The binder covered a mostly helical surface near the C-terminal end of its target, a BTB domain-containing protein from the grasses (Poaceae). Exposed hydrophobic side chains ran through this surface, bordered by a lysine, an arginine and a glutamate.

The target sequence, possibly one domain of the protein: MLAARSAVFRAELLGPMKEKTAARVRIDDMDPKVFRALLHFICTDSLPEMDDGDTAAMAQHLLVAADRYDMERLKLICEGKLCSHLCKSTAATTLALAEQHGCGTLKKACFKFLTYPGNLKAVMASEGFQHLRSSCPSVLEELVAKLVP

The starting design, a 66-residue minibinder: QFDLTLEEIRSLLSPKDLKEFEKEEDEIMDAYIKGPDDKDSFVAFLRALRRLFRRYSRVARRALNQ

Here is the predicted structure of the unmutated complex.
Amino acid sequence: MLAARSAVFRAELLGPMKEKTAARVRIDDMDPKVFRALLHFICTDSLPEMDDGDTAAMAQHLLVAADRYDMERLKLICEGKLCSHLCKSTAATTLALAEQHGCGTLKKACFKFLTYPGNLKAVMASEGFQHLRSSCPSVLEELVAKLVP
Amino acid sequence: QFDLTLEEIRSLLSPKDLKEFEKEEDEIMDAYIKGPDDKDSFVAFLRALRRLFRRYSRVARRALNQ
């Protein structure tokens, strides 16, 4: 059951000749909470209930895992959760992930959030914004292009 | 037709011009962060960034032609 929903997950876990080598790469690097939520989704086709304080961070990690393991439905679920939990402290990191993982709907939601002047200023003051500038320089260009006639 | 991306601008500028570009970008951002939180200031900020990007696009294009 576990490997049936992800061809990449199955290839990475069930390769017996390379198990020692593969183990150093993918499962050992994943946060146990994220891995358990991923397994829960594989087994039940749903995510476990999460505390509101954990939802944005968990959804971010699961988005990365879903993209890596080609799990389209989980990726869309994570995008929806991130859209509904956008806030000043998470917006810069979420936008960077949306750009890096090809999440157009989530990216649009992030830009809409940033077009409100109080929100942009707060996000620009956050630690996440410095990482966004370095990792996704095209975001500033898009913001300028979309918001200045 | 004449617009370079920010990545292209950064790659084409001399080290001295790149340092000055980054300094001016930071000054515009800091002024907005410290300034009033209203619509006029938001628009002025974005327009200031656009002017900066256009200016350094021209500087980068001159470096290409040398």

All structures here were predicted, and all outcomes computed from their interfaces rather than measured. Residues numbered above 100 belong to the target, and the rest to the binder.

At the start, the binder's first helix met P137 and E141, its second stretched from R133 across M124 to K121, and its third lay over L120, L140, V144 and L147. Each mutant was made from the best design so far and compared with it.

## Mutant 1: positions 7, 36 and 42

E7→K, P36→L and F42→I came together. E7 had rested on P137, the loop residue P36 had made a backbone hydrogen bond to K121, and F42 had touched T115, P117, L120 and L147. Predicted affinity was essentially unchanged, so the starting design stayed. L36 reached L120, K121 and M124, but I42 kept only P117 and L120, and K7 had no lasting contact. Gains and losses may have cancelled.

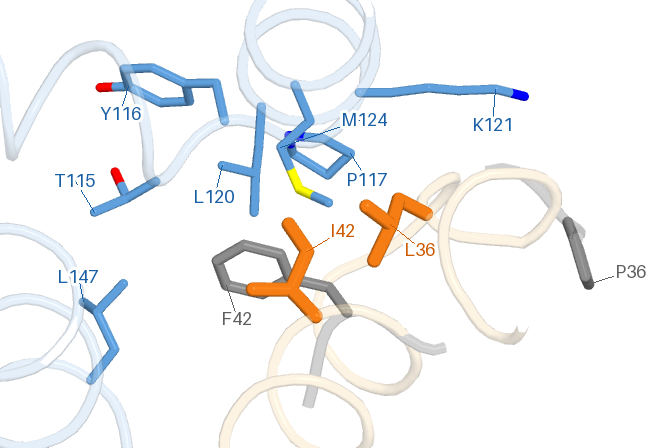
F42→I and P36→L near L120, K121 and L147, with old side chains gray, new ones orange and target residues blue. In every panel, a dashed line is a polar contact in that particular model; the text goes by what most predictions agree on, which may be fewer bonds.

## Mutant 2: positions 29, 33 and 53

The replacements were M29→F and I33→L in helix 2, and F53→W in helix 3. M29 had lain against M124, F129, R133 and L140, I33 against M124, and F53 against L140 and V144. This mutant came out ahead in the prediction, and all three were carried forward. F29 kept the methionine's partners, L33 added K121, and W53 added E141. Fuller coverage of the patch and its rim probably helped, though no single replacement could be credited.

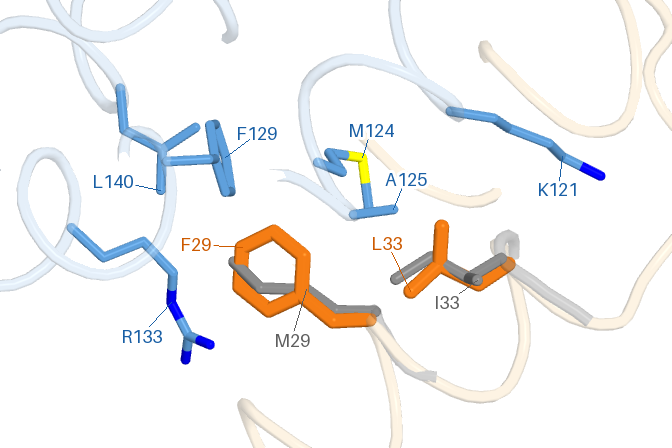
M29→F and I33→L among K121, M124, F129 and R133.

## Mutant 3: position 29

F29→Y added a hydroxyl to the ring that touched M124, F129, R133 and L140. By the model, the mutant was far less likely to bind, and F29 stayed. No reliable complex emerged. The hydroxyl may have been costly to bury in such nonpolar surroundings.

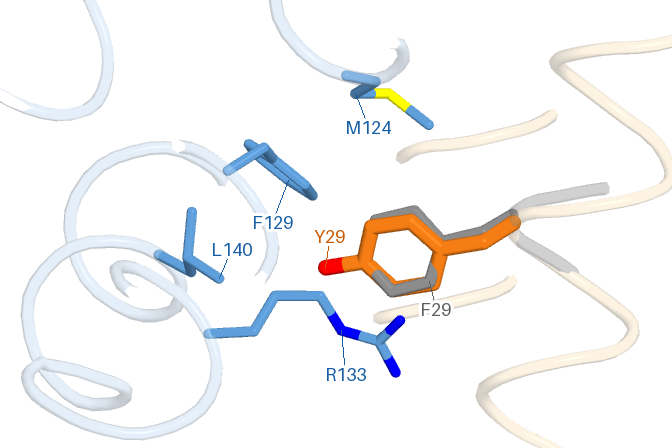
F29→Y beside M124, F129, R133 and L140.

## Mutant 4: position 37

D37→Y altered the loop between helices 2 and 3, where the aspartate had touched K121 and hydrogen-bonded to the backbone of G118. Predicted affinity decreased sharply, and the replacement was dropped. The binder's placement became uncertain. A bulky, neutral ring was presumably a poor substitute for a small carboxylate beside a lysine.

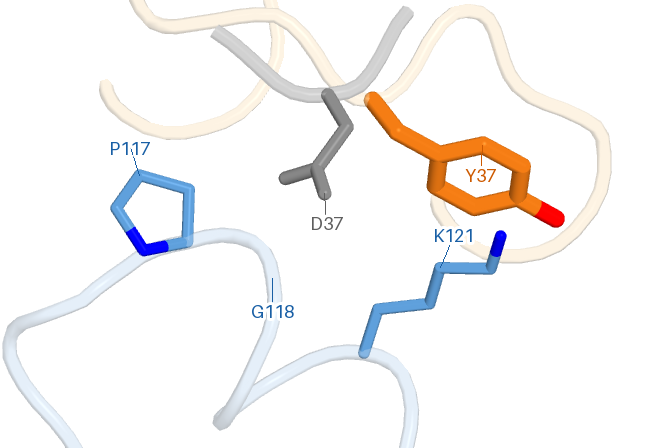
D37→Y near P117, G118 and K121.

## Mutant 5: positions 26, 33 and 49

D26→A, L33→G and L49→A shortened three side chains. D26 had formed a salt bridge with R133, L33 had leaned on K121 and M124, and L49 had grazed V144. The mutant came out far behind in the prediction and was discarded. It had no dependable bound arrangement. Lost charge pairing, lost packing or a helix loosened by glycine could each have contributed.

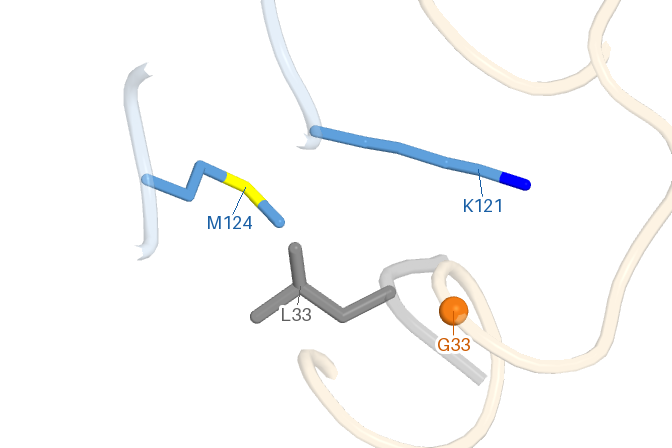
L33→G beside K121 and M124.

## Mutant 6: position 45

F45→K put a charge in helix 3, where the ring had rested on M124. The mutant was predicted to bind more weakly, so F45 remained. K45 found no steady partner, and the contacts around K121 rearranged, including a new salt bridge from D37. That apparently did not repay the loss of nonpolar cover over M124.

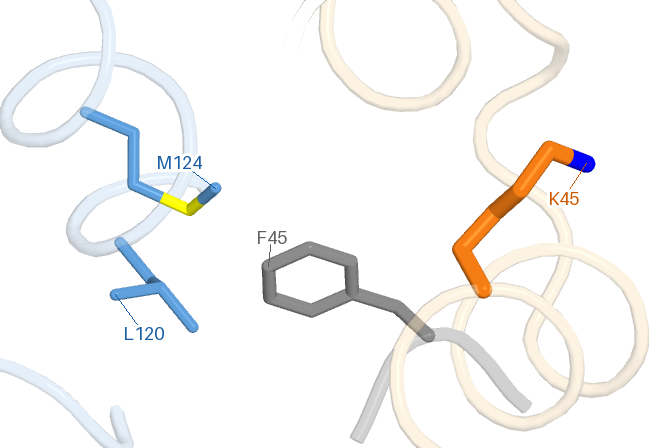
F45→K near L120 and M124.

## Mutant 7: position 33

L33→W enlarged a side chain that had touched K121 and M124. It came out about level in the prediction, and leucine was retained. W33 lay against K121 and A125, with a backbone hydrogen bond to K121, but neither it nor F45 now touched M124. The position seemed to have room for a large ring, which merely traded contacts.

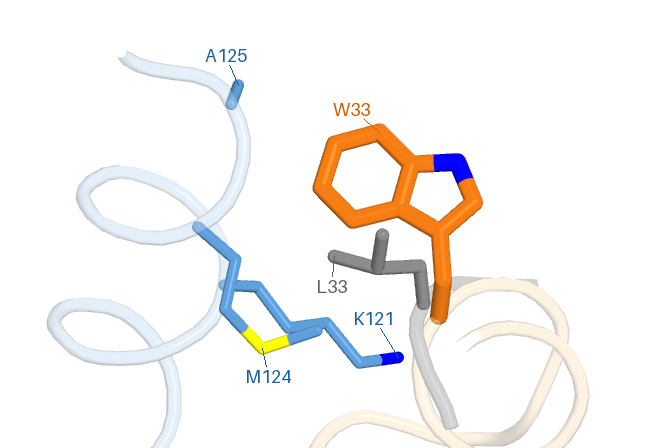
L33→W alongside K121, M124 and A125.

## Mutant 8: position 29

F29→T placed a small, polar residue where the ring had met M124, F129, R133 and L140. Binding was predicted to be much weaker, and F29 was kept. The model could not settle on a complex. Threonine was probably too short and polar here, and its branching suits helices poorly. Together with the tyrosine result, this suggested a need for a large, wholly nonpolar side chain.

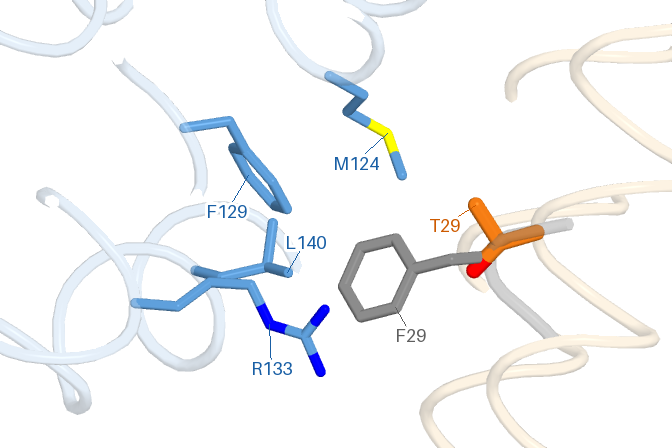
F29→T amid M124, F129, R133 and L140.

## Mutant 9: positions 5, 6 and 46

This mutant combined T5→S, L6→W and L46→F. T5 had brushed E141, L6 had touched P137 and E141, and L46 had sat on L147 and V148. Predicted affinity decreased, and none was kept. S5 and W6 preserved the old contacts, while F46 left V148 and reached L120, L143 and V144 as well as L147. The contacts did not explain the decline.

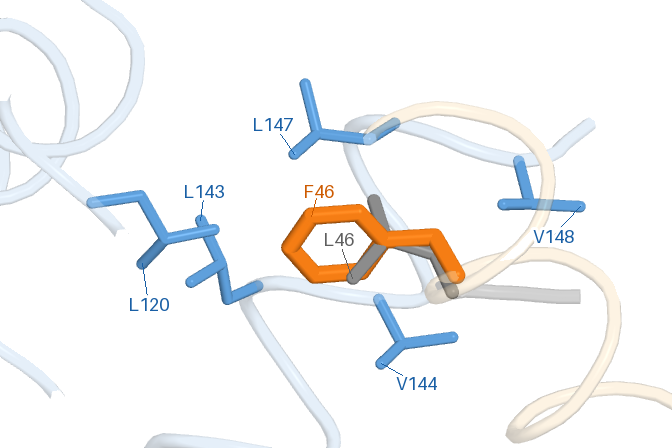
L46→F among L120, L143, V144, L147 and V148.

## Mutant 10: position 50

R50→I replaced a helix 3 arginine that had touched V148 and hydrogen-bonded to the backbone of P149. The mutant was predicted to bind much more tightly and became the best design so far. I50 sat against V144, and elsewhere L6 gained L140, R10 gained P137 and L33 gained A125. A compact hydrophobic residue likely matched this valine-lined surface better than a long, charged one, letting the whole binder seat more closely.

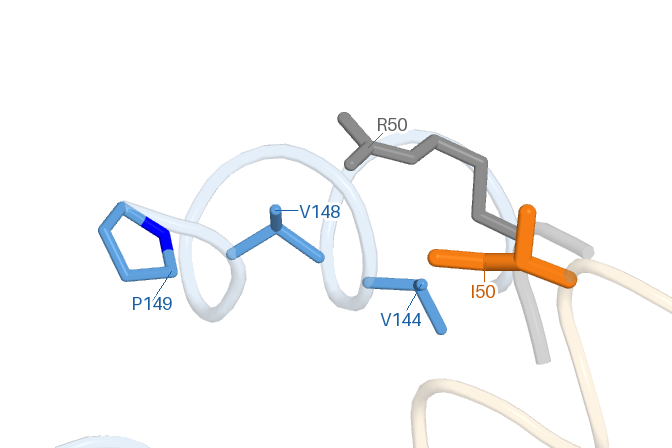
R50→I near V144, V148 and P149.

## Mutant 11: position 10

R10→L exchanged another arginine, this one in helix 1 and resting on P137. The mutant fell far behind in the prediction, so R10 stayed. No trustworthy binding mode was found. The P137 contact alone hardly explained so large an effect, but this edge position may have needed a polar residue, or arginine may have supported the binder's own fold.

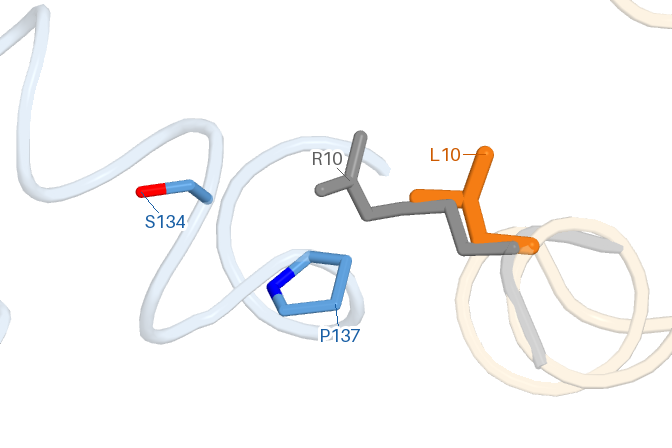
R10→L near S134 and P137, with the mutant laid onto the earlier design's pose.

## Mutant 12: position 6

L6→G removed the side chain of a residue that had touched P137, L140 and E141 and made a backbone hydrogen bond to E141. Predicted affinity decreased greatly, and leucine was retained. The binder shifted, leaving G6 only skimming S134 and P137, while R10 lost P137 and L33 lost A125. The leucine probably anchored this end of the interface.

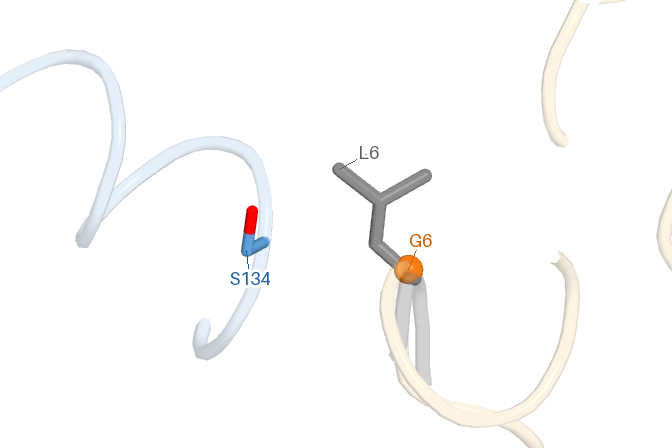
L6→G near S134, with the old binder laid onto the new pose.

## Mutant 13: position 32

Y32→W changed a helix 2 residue that had lain on K121 and M124, its backbone hydrogen-bonded to K121. Predicted affinity increased, making this the best design so far. W32 kept both interactions with K121 but left M124, while R10 gained S134 and L46 regained V148. The broader indole may have covered the lysine better, although the contacts alone did not establish why it helped.

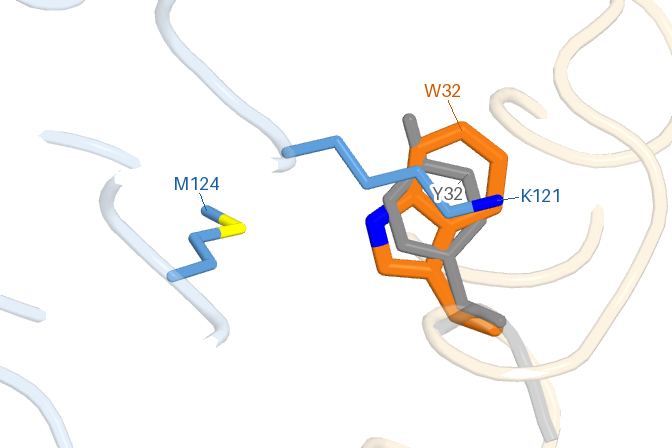
Y32→W beside K121 and M124.

## Mutant 14: position 7

E7→R reversed the charge of a helix 1 residue lying against P137. By the model, the mutant was about as likely to bind, and E7 stayed. R7 touched the same proline, suggesting that this contact relied on the side chain's carbon stem and cared little about its charge.

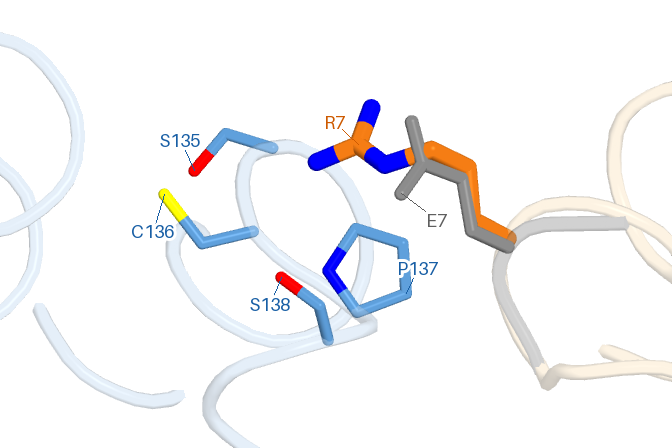
E7→R near S135, C136, P137 and S138.

## Mutant 15: positions 25, 38 and 47

E25→S, D38→S and R47→Y were made together. E25 had formed a salt bridge with R133, whereas D38 and R47 had no persistent target contact. Predicted affinity hardly moved, and the set was not adopted. S25 hydrogen-bonded to R133 and Y47 reached V148, but R10 lost S134 and P137. The E25 salt bridge seemed replaceable in this setting, with D26 still in place.

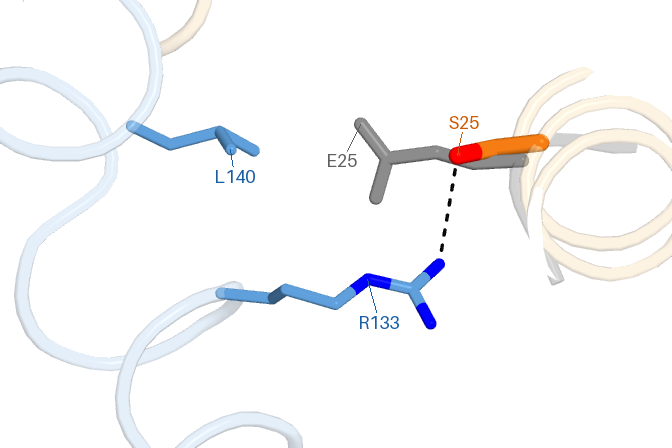
E25→S near R133 and L140.

## Mutant 16: positions 6, 33 and 37

Here the replacements were L6→M, L33→D and D37→Q. L6 had contacted P137, L140 and E141, L33 had covered K121, M124 and A125, and D37 had touched K121. The model made this mutant much less likely to bind, and it was set aside. It gave no convincing complex. A carboxylate facing M124 was a plausible cause, but the other replacements could not be excluded.

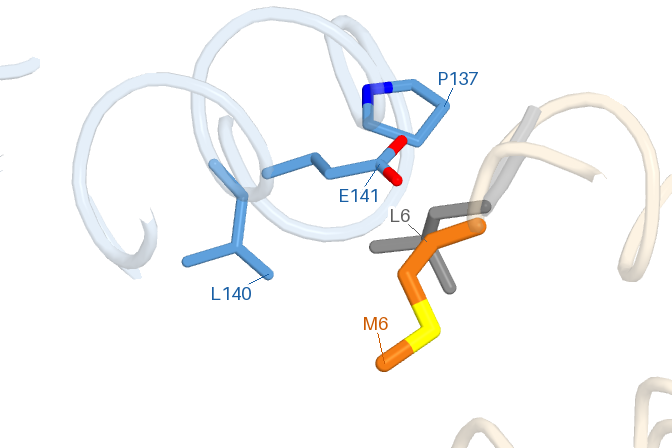
L6→M near P137, L140 and E141, with the mutant laid onto the earlier design's pose.

## Mutant 17: positions 25, 32 and 53

E25→L accompanied two reversions, W32→Y and W53→F. E25 had paired with R133, W32 had lain on K121, and W53 had spanned L140, E141 and V144. The mutant came out far behind in the prediction and was dropped. Its position on the target was unresolved. Both smaller rings had been accommodated earlier, so the loss may have reflected their combination with a leucine that, unlike glutamate or serine, offered R133 no polar partner.

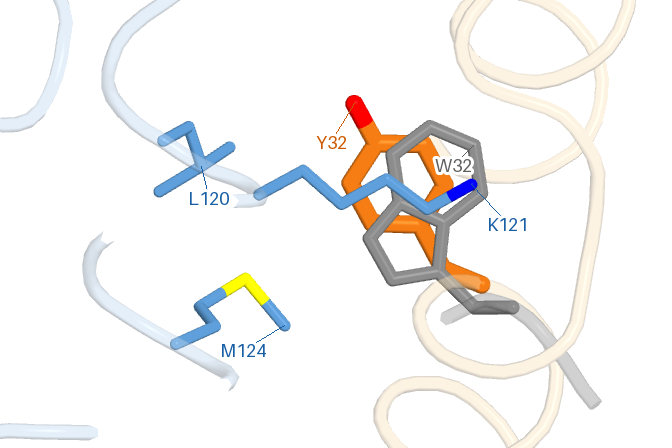
W32→Y beside L120, K121 and M124.

## Mutant 18: positions 5, 26 and 45

This mutant carried T5→M, D26→E and F45→N. T5 had made glancing contact with E141, D26 had bridged to R133, and F45 had covered M124. It was predicted to bind far more weakly and was not kept. No clear docking emerged. A polar residue at 45 was a reasonable suspect, given the lysine result, though the longer acid at 26 might also have misaligned the salt bridge.

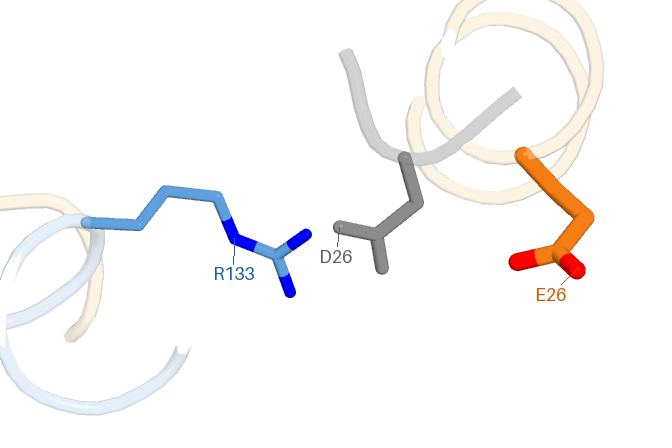
D26→E beside R133.

## Mutant 19: positions 7, 33 and 37

E7→F, L33→I and D37→E were combined. E7 had touched P137, L33 had met K121, M124 and A125, and D37 had rested on K121. Predicted affinity decreased steeply, and the best design so far stood. F7 and E37 kept the old partners, I33 lost K121, and E25 no longer lay against R133, yet F29 and W32 gained contacts. These modest shifts did not account for the size of the drop.

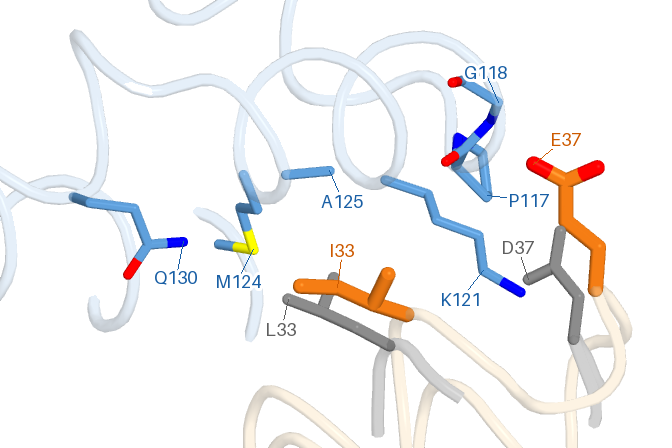
L33→I and D37→E near G118, K121, M124 and A125.

## What the predictions favored

The best design overall was mutant 13, which carried M29→F, Y32→W, I33→L, R50→I and F53→W. It was predicted to bind much more tightly than the start, with a confidently modelled interface.

Its sequence: QFDLTLEEIRSLLSPKDLKEFEKEEDEIFDAWLKGPDDKDSFVAFLRALIRLWRRYSRVARRALNQ

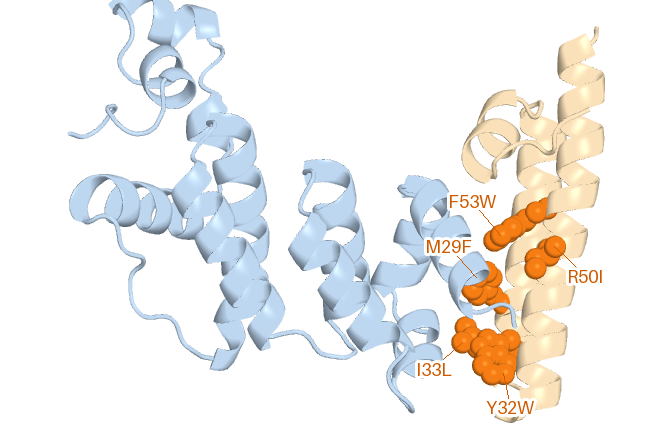
The whole final complex, with the target pale blue, the binder pale orange and side chains that differ from the start as orange spheres.

The predictions favored a hydrophobic center with polar partners at the rim. Position 29 was best served by a large nonpolar side chain against F129 and R133, position 6 by leucine against P137, L140 and E141, and position 45 by phenylalanine over M124. The clearest single gains came from isoleucine at 50, facing V144, and tryptophan at 32, facing K121. F42, L46, L33 and W53 completed the hydrophobic face, though the last two gained their places only as part of a group. At the rim, the favored design kept D26 paired with R133, D37 beside K121 and R10 by S134 and P137, while position 7 accepted either charge.

The predictions argued against polar groups at 29 or 45, glycine at 6 and a bulky ring at 37. They also argued against adding hydrophobicity indiscriminately: exchanging arginine for an aliphatic residue was strongly favored at 50, over the valines, and strongly disfavored at 10, on the edge of the site.